Mutating a nanobody against antibiotic biosynthesis monooxygenase

A lone methionine sat among the helical residues of the binding site on antibiotic biosynthesis monooxygenase from Burkholderiales, a surface that also took in a neighboring loop and strand. The binder was a nanobody of 124 residues. All structures and outcomes described here came from computation, and none from experiment.

Target sequence: MTPGCTIIGNIHGRPEKREALLALLQTFITPTRQEPGCIEYQFHVSAGDPNHFMFYENWDSREVLAQHLAMPYLQPMIEREHELLARPVHIVHFEMLAPLQAVHPTDAPDGTNRADR

Starting nanobody: QVQLQESGGGLVQAGGSLRLSCAASEHLSYGSAMGWFRQAPGKEREFVAAIIIYNGRTYYADSVKGRFTISRDNAKRTQYLQMSSLKPEDTAVYYCAAVKKFLKPKDASEMDYWGQGTQVTVSS

This is the structural model for those sequences.
């Protein structure tokens, strides 16, 4: 089994554009989490800088990550970088040296096949 | 459809410098890479340099490392190849190229888009 990979996407917004930037960044969350091979996609703000946002992302492979980065719904971020960001997006890439530990599925509804179906 | 347009080629004496530019007709995705390939008469097209859009990581052919520098201005959708310490062996048509997936940015067969090429001639 090939270990996955991690990226940390650092986003430094212009202070006067914070609301618009947040609105855009939030649009990435649901579609990204639904992509095949997305293990984890978490959105953070720096504790010390309210204009520094970070995506913590775990992906099954470099190939899956490359497909994600080509998704059209990310295009507005690159097109609006100059408008919204104080600096270009800064993505740091890591190779997982240890595979993610399997997590027992939560008690999400298991689709009882009872008469109520 | 992405169109790539090179400029900046020309004639230069050995030891000289040139800066090539390549403009894209629209923004490439973060998953893209852009690069330069070259082809001398009678030779196969060879990799020169590449840059990954999402993190700015660069790659160079051994024959140009230390002499050529690739860079990119995302706002202008333009990449640059600064060529220094040019040698007659650098004489070639230089092609700008782009690939949608950065995984194989050195592989000409993986490129999705090509420019028309610009001639660089280095005289001794």
């Amino acid at each position: 089994m090939t270990p996955g990979c991690t990226i940390i996407g650092n986003i430094h917004g212009r202070p006067e554009k914070r609301e618009a930037l947040l609105a855009l960044l939030q649009t990435f969350i649901t579609p990204t989490r639904q992509e095949p091979g997305c293990i984890e996609y978490q959105f953070h703000v720096s504790a010390g800088d309210p204009n520094h946002f970070m995506f913590y992302e775990n992906w099954d492979s470099r190939e899956v990550l490359a497909q994600h980065l080509a998704m059209p719904y990310l295009q507005p971020m690159i097109e609006r970088e100059h408008e919204l960001l104080a600096r270009p997006v800064h993505i740091v890439h890591f190779e997982m040296l240890a595979p993610l530990q399997a997590v027992h599925p939560t008690d999400a509804p298991d689709g009882t096949n009872r008469a109520d179906r | 459809q992405v169109q790539l347009q090179e400029s900046g080629g020309g004639l230069v004496q050995a030891g000289g410098s040139l800066r090539l530019s390549c403009a894209a007709s629209e923004h490439l995705s973060y998953g893209s890479a852009m690069g330069w390939f070259r082809q001398a008469p009678g030779k196969e097209r060879e990799f020169v340099a590449a840059i990954i859009i999402y993190n700015g990581r660069t790659y160079y052919a051994d024959s140009v490392k230390g002499r050529f520098t690739i860079s990119r201005d995302n706002a202008k959708r333009t990449q640059y190849l600064q060529m220094s310490s040019l040698k007659p062996e650098d004489t070639a048509v230089y092609y700008c190229a782009a690939v949608k997936k950065f995984l194989k940015p050195k592989d000409a067969s993986e490129m999705d888009y090509w420019g028309q090429g610009t001639q660089v001639t280095v005289s001794s």

Residues are numbered sequentially along each chain, not by an antibody scheme. In the starting model, the binder's CDR1 loop lay against the target's helices. Its H27 contacted target Q75 and E79, its S29 rested on A70, and its G31 made a backbone hydrogen bond with L69. Its Y30 packed on target L69, M77, I78 and E81, hydrogen bonding to E81 and the backbone of I78. In CDR2, Y54 lay on target L69 and I91. In CDR3, K101 formed a salt bridge with target E63, while F102 and L103 together covered R62, E63 and A66.

The first candidate, G56S in CDR2, was predicted to come out far ahead of the starting design. Neither glycine nor serine held a steady contact, but binder Y54 gained packing on target H93, and framework residue N74 gained a hydrogen bond to the backbone of target I78. Serine is less flexible than glycine and may have steadied the loop. The mutation was kept.

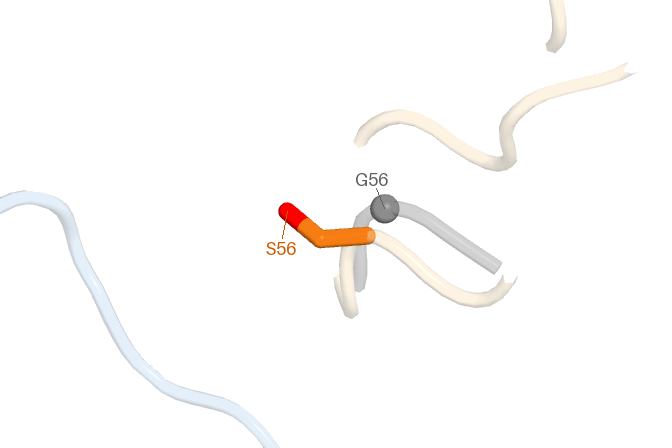
G56S, with no target residue near enough to draw; close-ups show the old side chain in gray, the new one in orange and target residues in blue. The close-ups each come from a single predicted structure, whose polar contacts are dashed; only those that persist from model to model count as bonds in the text.

With Y54L in place, the binder appeared in the model to underperform the best design so far by a wide margin. The tyrosine had packed on target L69, I91 and H93 and hydrogen bonded to H93. Leucine is hydrophobic but has no ring or hydroxyl, and this candidate could not be placed reliably on the target.

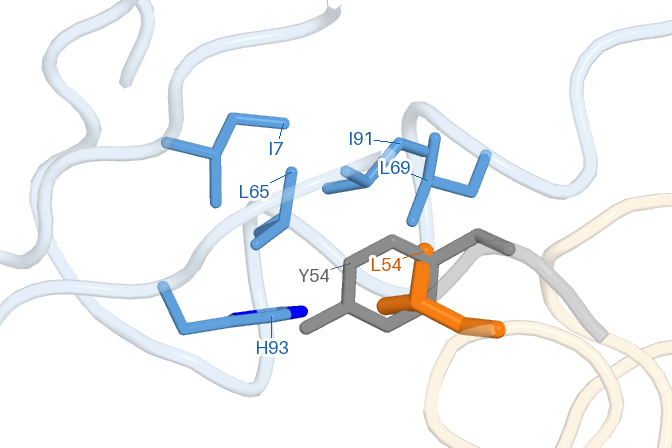
Y54L beside target L65, L69, I91 and H93.

The computed verdict on Y54G was a large setback. Glycine removed the side chain that had bridged the target's helix and strand, and again no dependable binding mode emerged. In these surroundings, the loop seemed to rely on its tyrosine.

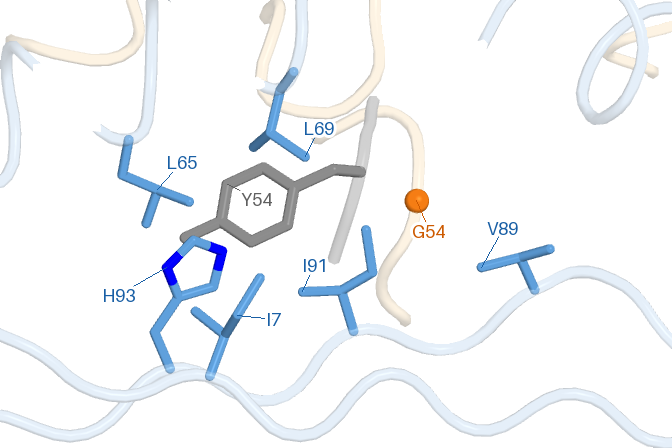
Y54G with target L69, V89, I91 and H93.

Against the target, the I53G variant was predicted to perform far worse than the best design so far. This CDR2 isoleucine had only grazed target I78, yet without it the binder's placement became uncertain. So faint a contact did not explain the loss, and the side chain may have helped shape the loop.

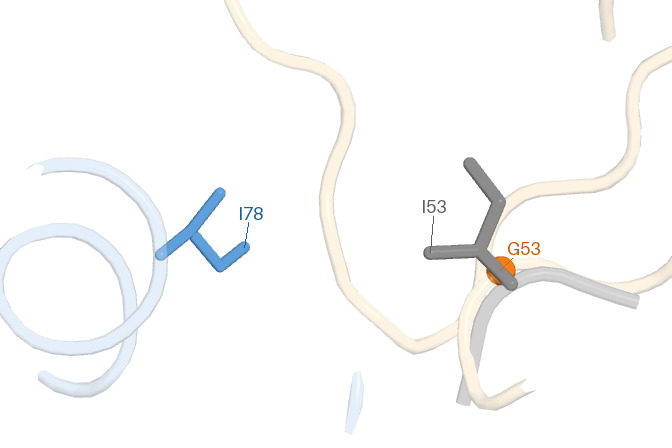
I53G near target I78.

After Y54G/R57E/K101N, the binder showed a predicted gain in affinity over the best design so far. In place of the tyrosine's contacts, G54 made a backbone-to-backbone hydrogen bond with I91 on the target's strand. Position 57 in CDR2 had no steady contact before or after, and N101 only brushed target A66, where the lysine had packed. Binder H27 gained packing on target I78, and Y30 traded L69 for E81 and I91, while the hydrogen bonds from binder G31 to L69 and N74 to I78 disappeared.

Since Y54G alone had fared badly, its effect evidently depended on one or both companions, whose shares could not be separated. All three mutations were carried forward.

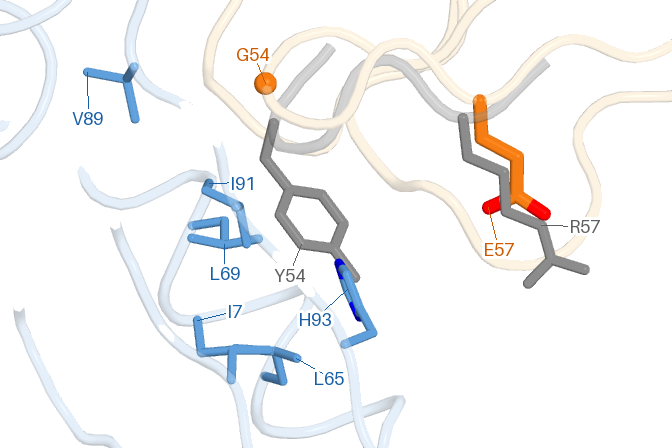
Y54G and R57E, with target L69, V89, I91 and H93.

Adding M34V in CDR1 was expected to put the binder ahead of the best design so far. Neither residue engaged the target, and binder Y30 actually lost its packing on target E81 and I91, so the contacts offered no explanation. This position usually faces a nanobody's core, where valine might have altered the support beneath the loop. The mutation was retained.

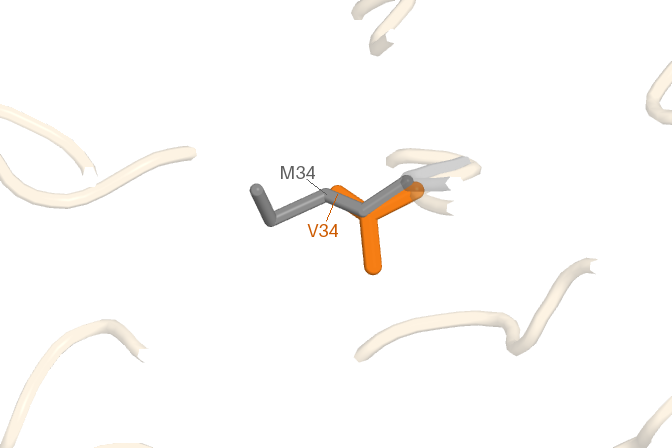
M34V, with no target residue close enough to show.

With G31A, the binder was modelled as falling far short of the best design so far. The CDR1 glycine had been only just in contact with target L69, and the alanine variant found no convincing placement. Even a methyl group may have disturbed a turn suited to glycine.

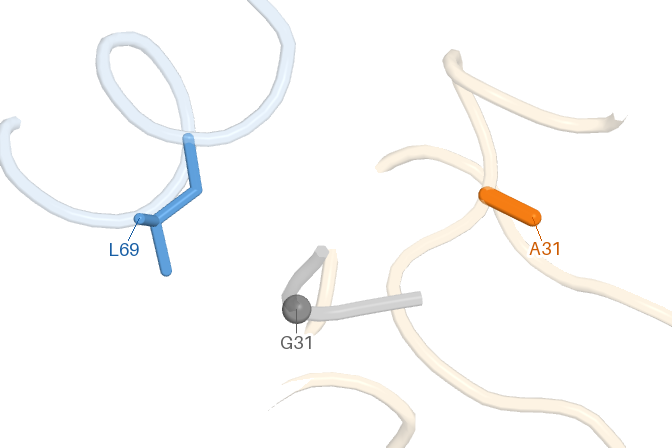
G31A near target L69, with the variant laid onto the earlier design's pose.

For K104Y in CDR3, the prediction was a major setback. Neither side chain made a lasting contact. Binder Y30 regained packing on target I91, while framework residue A75 lost its hold on target H82. These small shifts did not account for so large a drop.

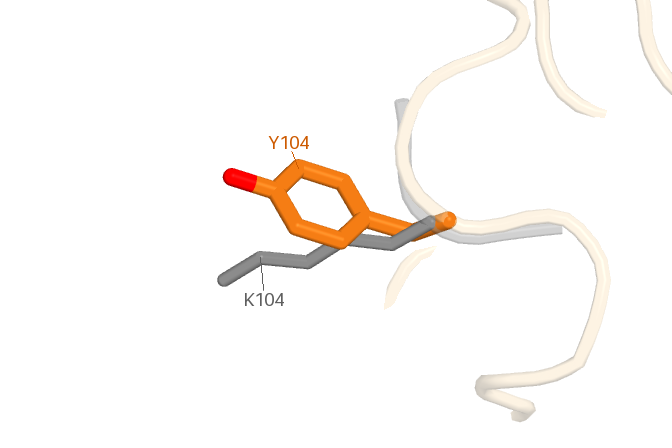
K104Y, with no target residue within drawing distance.

The S29F variant performed far worse in the calculations than the best design so far. The small CDR1 serine had skimmed target L69, A70 and Q75, and with phenylalanine the complex could not be modelled with confidence. There was probably too little room for a ring so close to the helices.

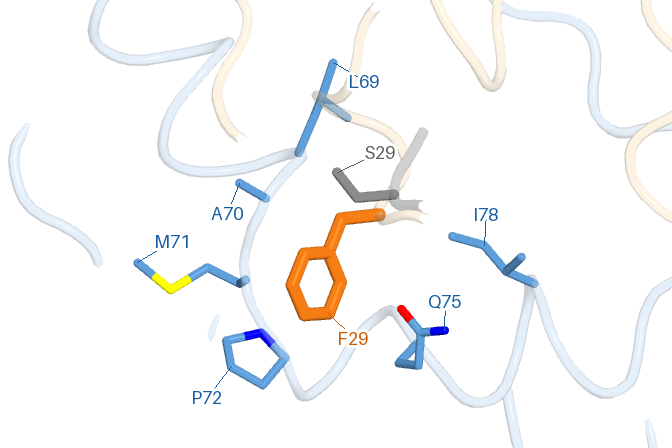
S29F among target L69, A70, P72, Q75 and I78.

N55R in CDR2 brought a steep predicted loss of affinity relative to the best design so far. Asparagine had packed on target I91 and H93 and hydrogen bonded to H93, whereas arginine kept only I91. Binder S29 and Y30 gained some packing, but hydrogen bonds from binder H27 to target Q75 and from N74 to E81 were lost, as was F102's contact with R62. The short amide seemed better sized to meet the histidine than a long, charged chain.

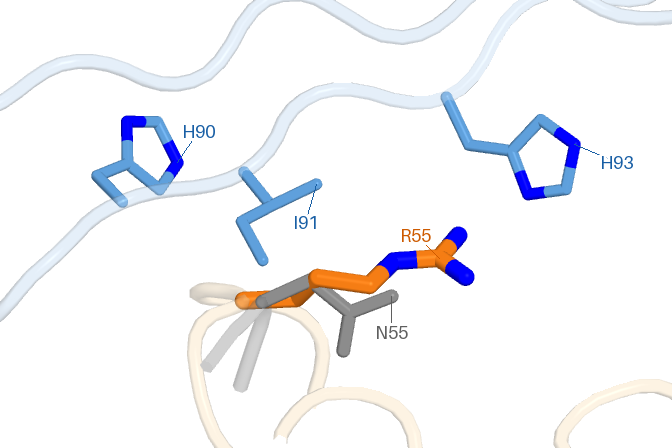
N55R against target H90, I91 and H93.

The candidate G31A/I53G/S109D was expected to come out behind the best design so far. A31 packed on target A66, L69 and A70, G53 lightly touched I91 and H93 instead of I78, and position 109 in CDR3 stayed out of contact. New contacts included a hydrogen bond from binder D73 to target H82. However, binder H27 lost its bond to Q75, Y30 lost its bond to the I78 backbone, and N55 came off I91. The added packing apparently did not repay these losses, though no single mutation could be blamed.

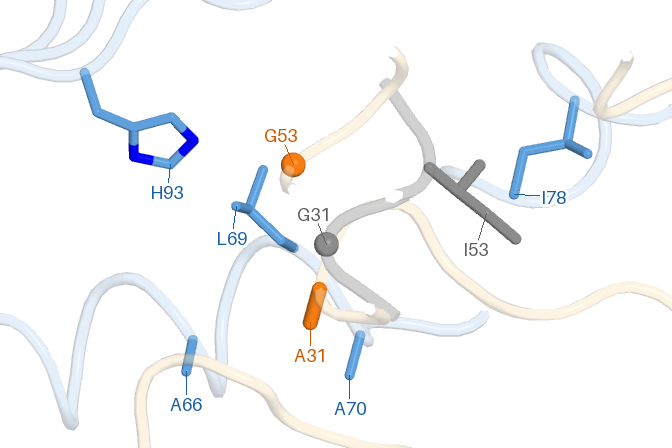
G31A and I53G, with target A66, L69, A70, I78 and H93.

Carrying Y30N, the binder was predicted to trail the best design so far by a long way. The tyrosine had lain on target M77, I78 and V89 while hydrogen bonding to E81 and the I78 backbone. Asparagine can form hydrogen bonds but lacks the reach and broad nonpolar face, which may be why no trustworthy complex was found.

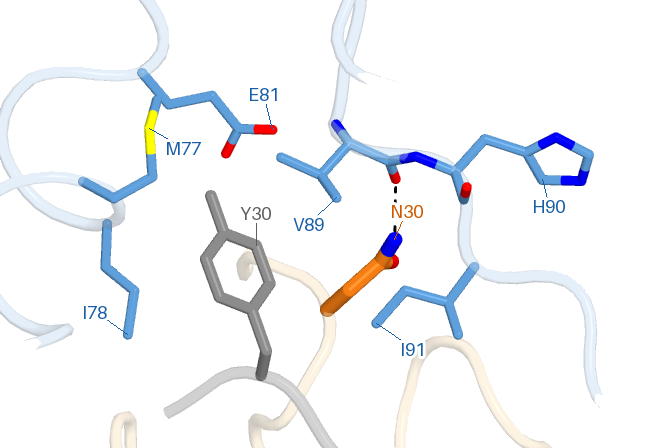
Y30N with target M77, I78, E81 and V89.

In computed terms, L28Q/G54P/L103K was a severe setback. Position 28 in CDR1 remained marginal. P54 packed on target V89 and I91 but no longer hydrogen bonded to the strand, consistent with proline's constrained backbone and missing amide hydrogen. K103 gave up the leucine's packing on target R62, E63 and A66. Despite some new packing elsewhere, binder H27 and Y30 also lost their hydrogen bonds. Any of the mutations could have contributed.

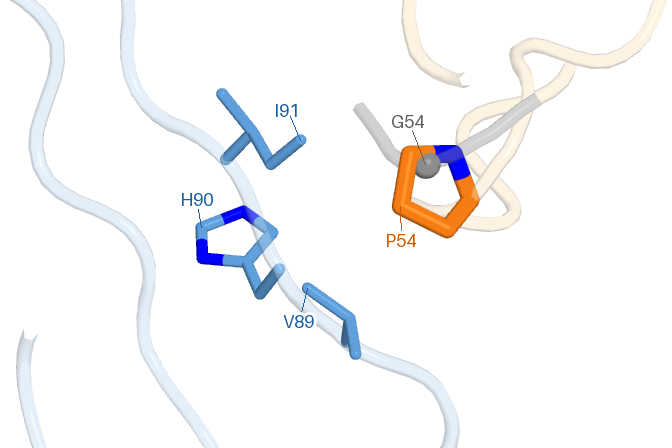
G54P beside target V89, H90 and I91.

Against the target, H27Y/L28Y/K100P was modelled as performing worse than the best design so far. Y27 kept the histidine's packing on target I78 and E79 but lacked its backbone hydrogen bond to Q75. Y28 and, in CDR3, P100 were as peripheral as the residues they replaced. Binder Y30 added packing on target L69, E81 and I91, so a broader footprint was again not enough.

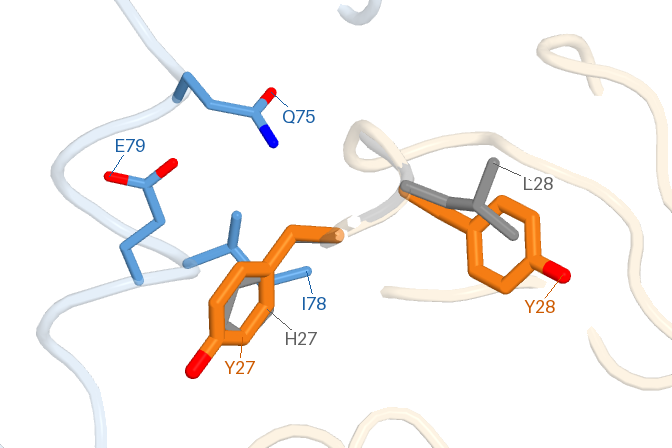
H27Y and L28Y near target Q75, I78 and E79.

After Y30W/G31P/L103M, predicted affinity dropped far below that of the best design so far. No reliable arrangement of the complex was obtained. Tryptophan lacks the hydroxyl of binder Y30, proline stiffens the backbone where G31 had been flexible, and methionine replaced the leucine lying on target R62, E63 and A66. Their individual effects remained unresolved.

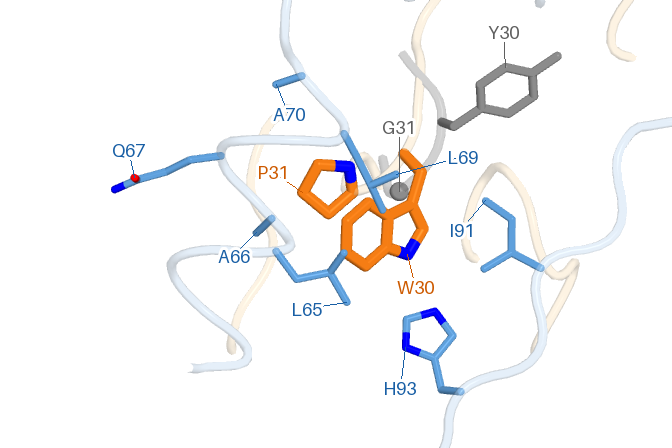
Y30W and G31P laid onto the earlier design's pose, with target L65, A66, L69, A70 and I91.

G31D was expected to leave the binder behind the best design so far. Aspartate packed on target A66 and L69, where glycine had hardly reached L69. Other packing was gained, but binder H27 lost its hydrogen bond to target Q75, and N55 shifted to H90, losing I91 and its bond to H93. As with the other replacements here, a side chain seemed to unsettle the fit.

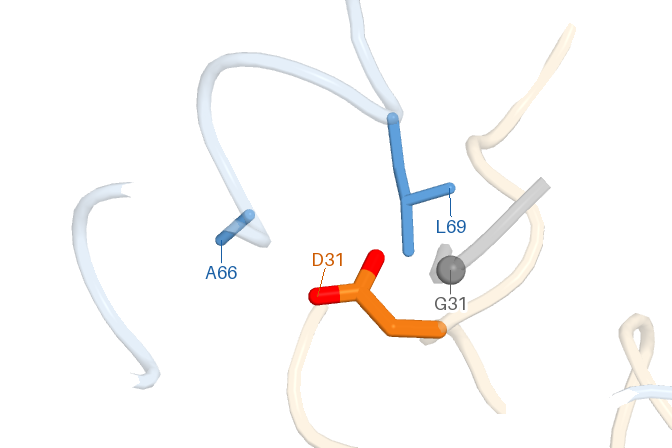
G31D next to target A66 and L69.

With Y30R in place, the model had the binder greatly underperforming the best design so far. Arginine might in principle have paired with target E81, but no credible binding mode appeared. Like asparagine, it was probably a poor substitute for an aromatic ring on target M77, I78 and V89.

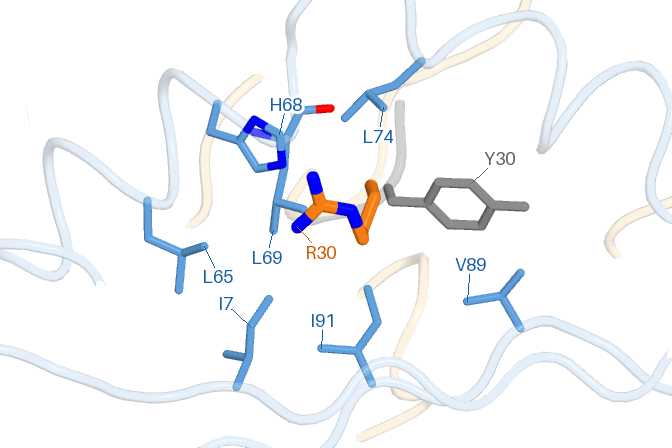
Y30R laid onto the earlier design's pose, with target L65, H68, L69, V89 and I91.

The predicted result for S29R/I53K/F102W was a large setback. Binder F102 had packed on target R62, L65, A66, L69 and H93, while S29 and I53 had made only glancing contacts. The new candidate's position on the target was left uncertain. Added bulk, added positive charge or both could have been responsible.

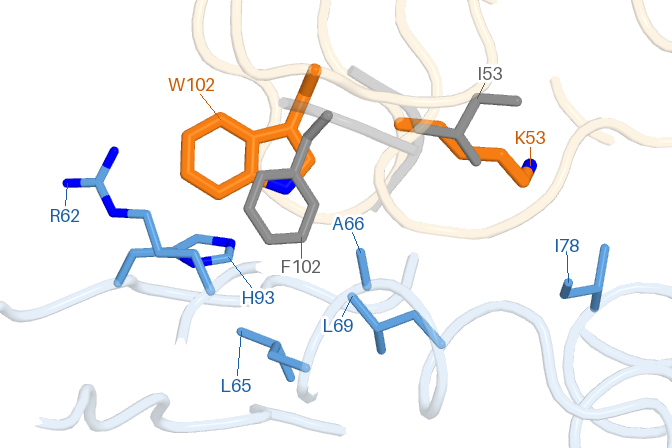
F102W and I53K, with target R62, L65, A66, L69, I78 and H93.

The best design overall carried M34V/Y54G/G56S/R57E/K101N. It was predicted to bind far better than the starting nanobody, and its interface was modelled with confidence.

Final nanobody: QVQLQESGGGLVQAGGSLRLSCAASEHLSYGSAVGWFRQAPGKEREFVAAIIIGNSETYYADSVKGRFTISRDNAKRTQYLQMSSLKPEDTAVYYCAAVKNFLKPKDASEMDYWGQGTQVTVSS

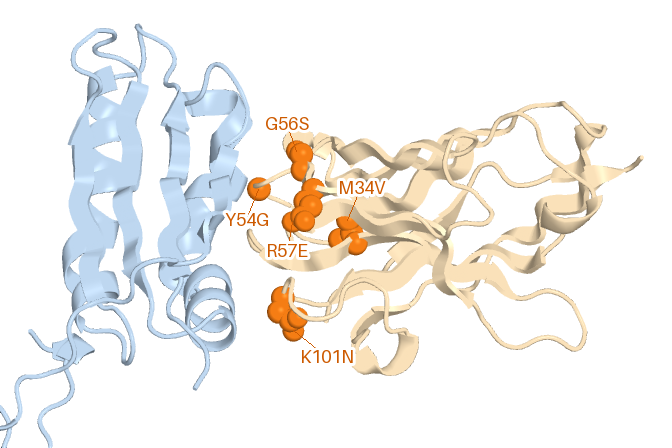
The whole final complex, with the target in pale blue, the binder in pale orange and side chains that differ from the start as orange spheres.

The predictions favored a binder that spanned the target's helices and strand. In CDR1, that meant tyrosine at 30, covering target M77, I78 and V89 and hydrogen bonding to E81 and the I78 backbone, with H27 lying on I78 and E79 and bonding to Q75. In CDR2, it meant a short amide at 55 for target H93 and a glycine backbone at 54 for I91, the latter only in the company of E57 and N101. Hydrophobic F102 and L103 covered the target helix from R62 to L69, although neither was varied alone, and framework residues N74 and A75 met target E81 and H82.

Away from direct contact, the predictions favored serine at binder position 56 and valine at 34. They argued against bulk at 29, any tested side chain at 31, replacing Y30 or I53, arginine at 55 and tyrosine at 104. They also disfavored extra packing that came at the cost of the hydrogen bonds to target Q75, I78, E81, I91 and H93.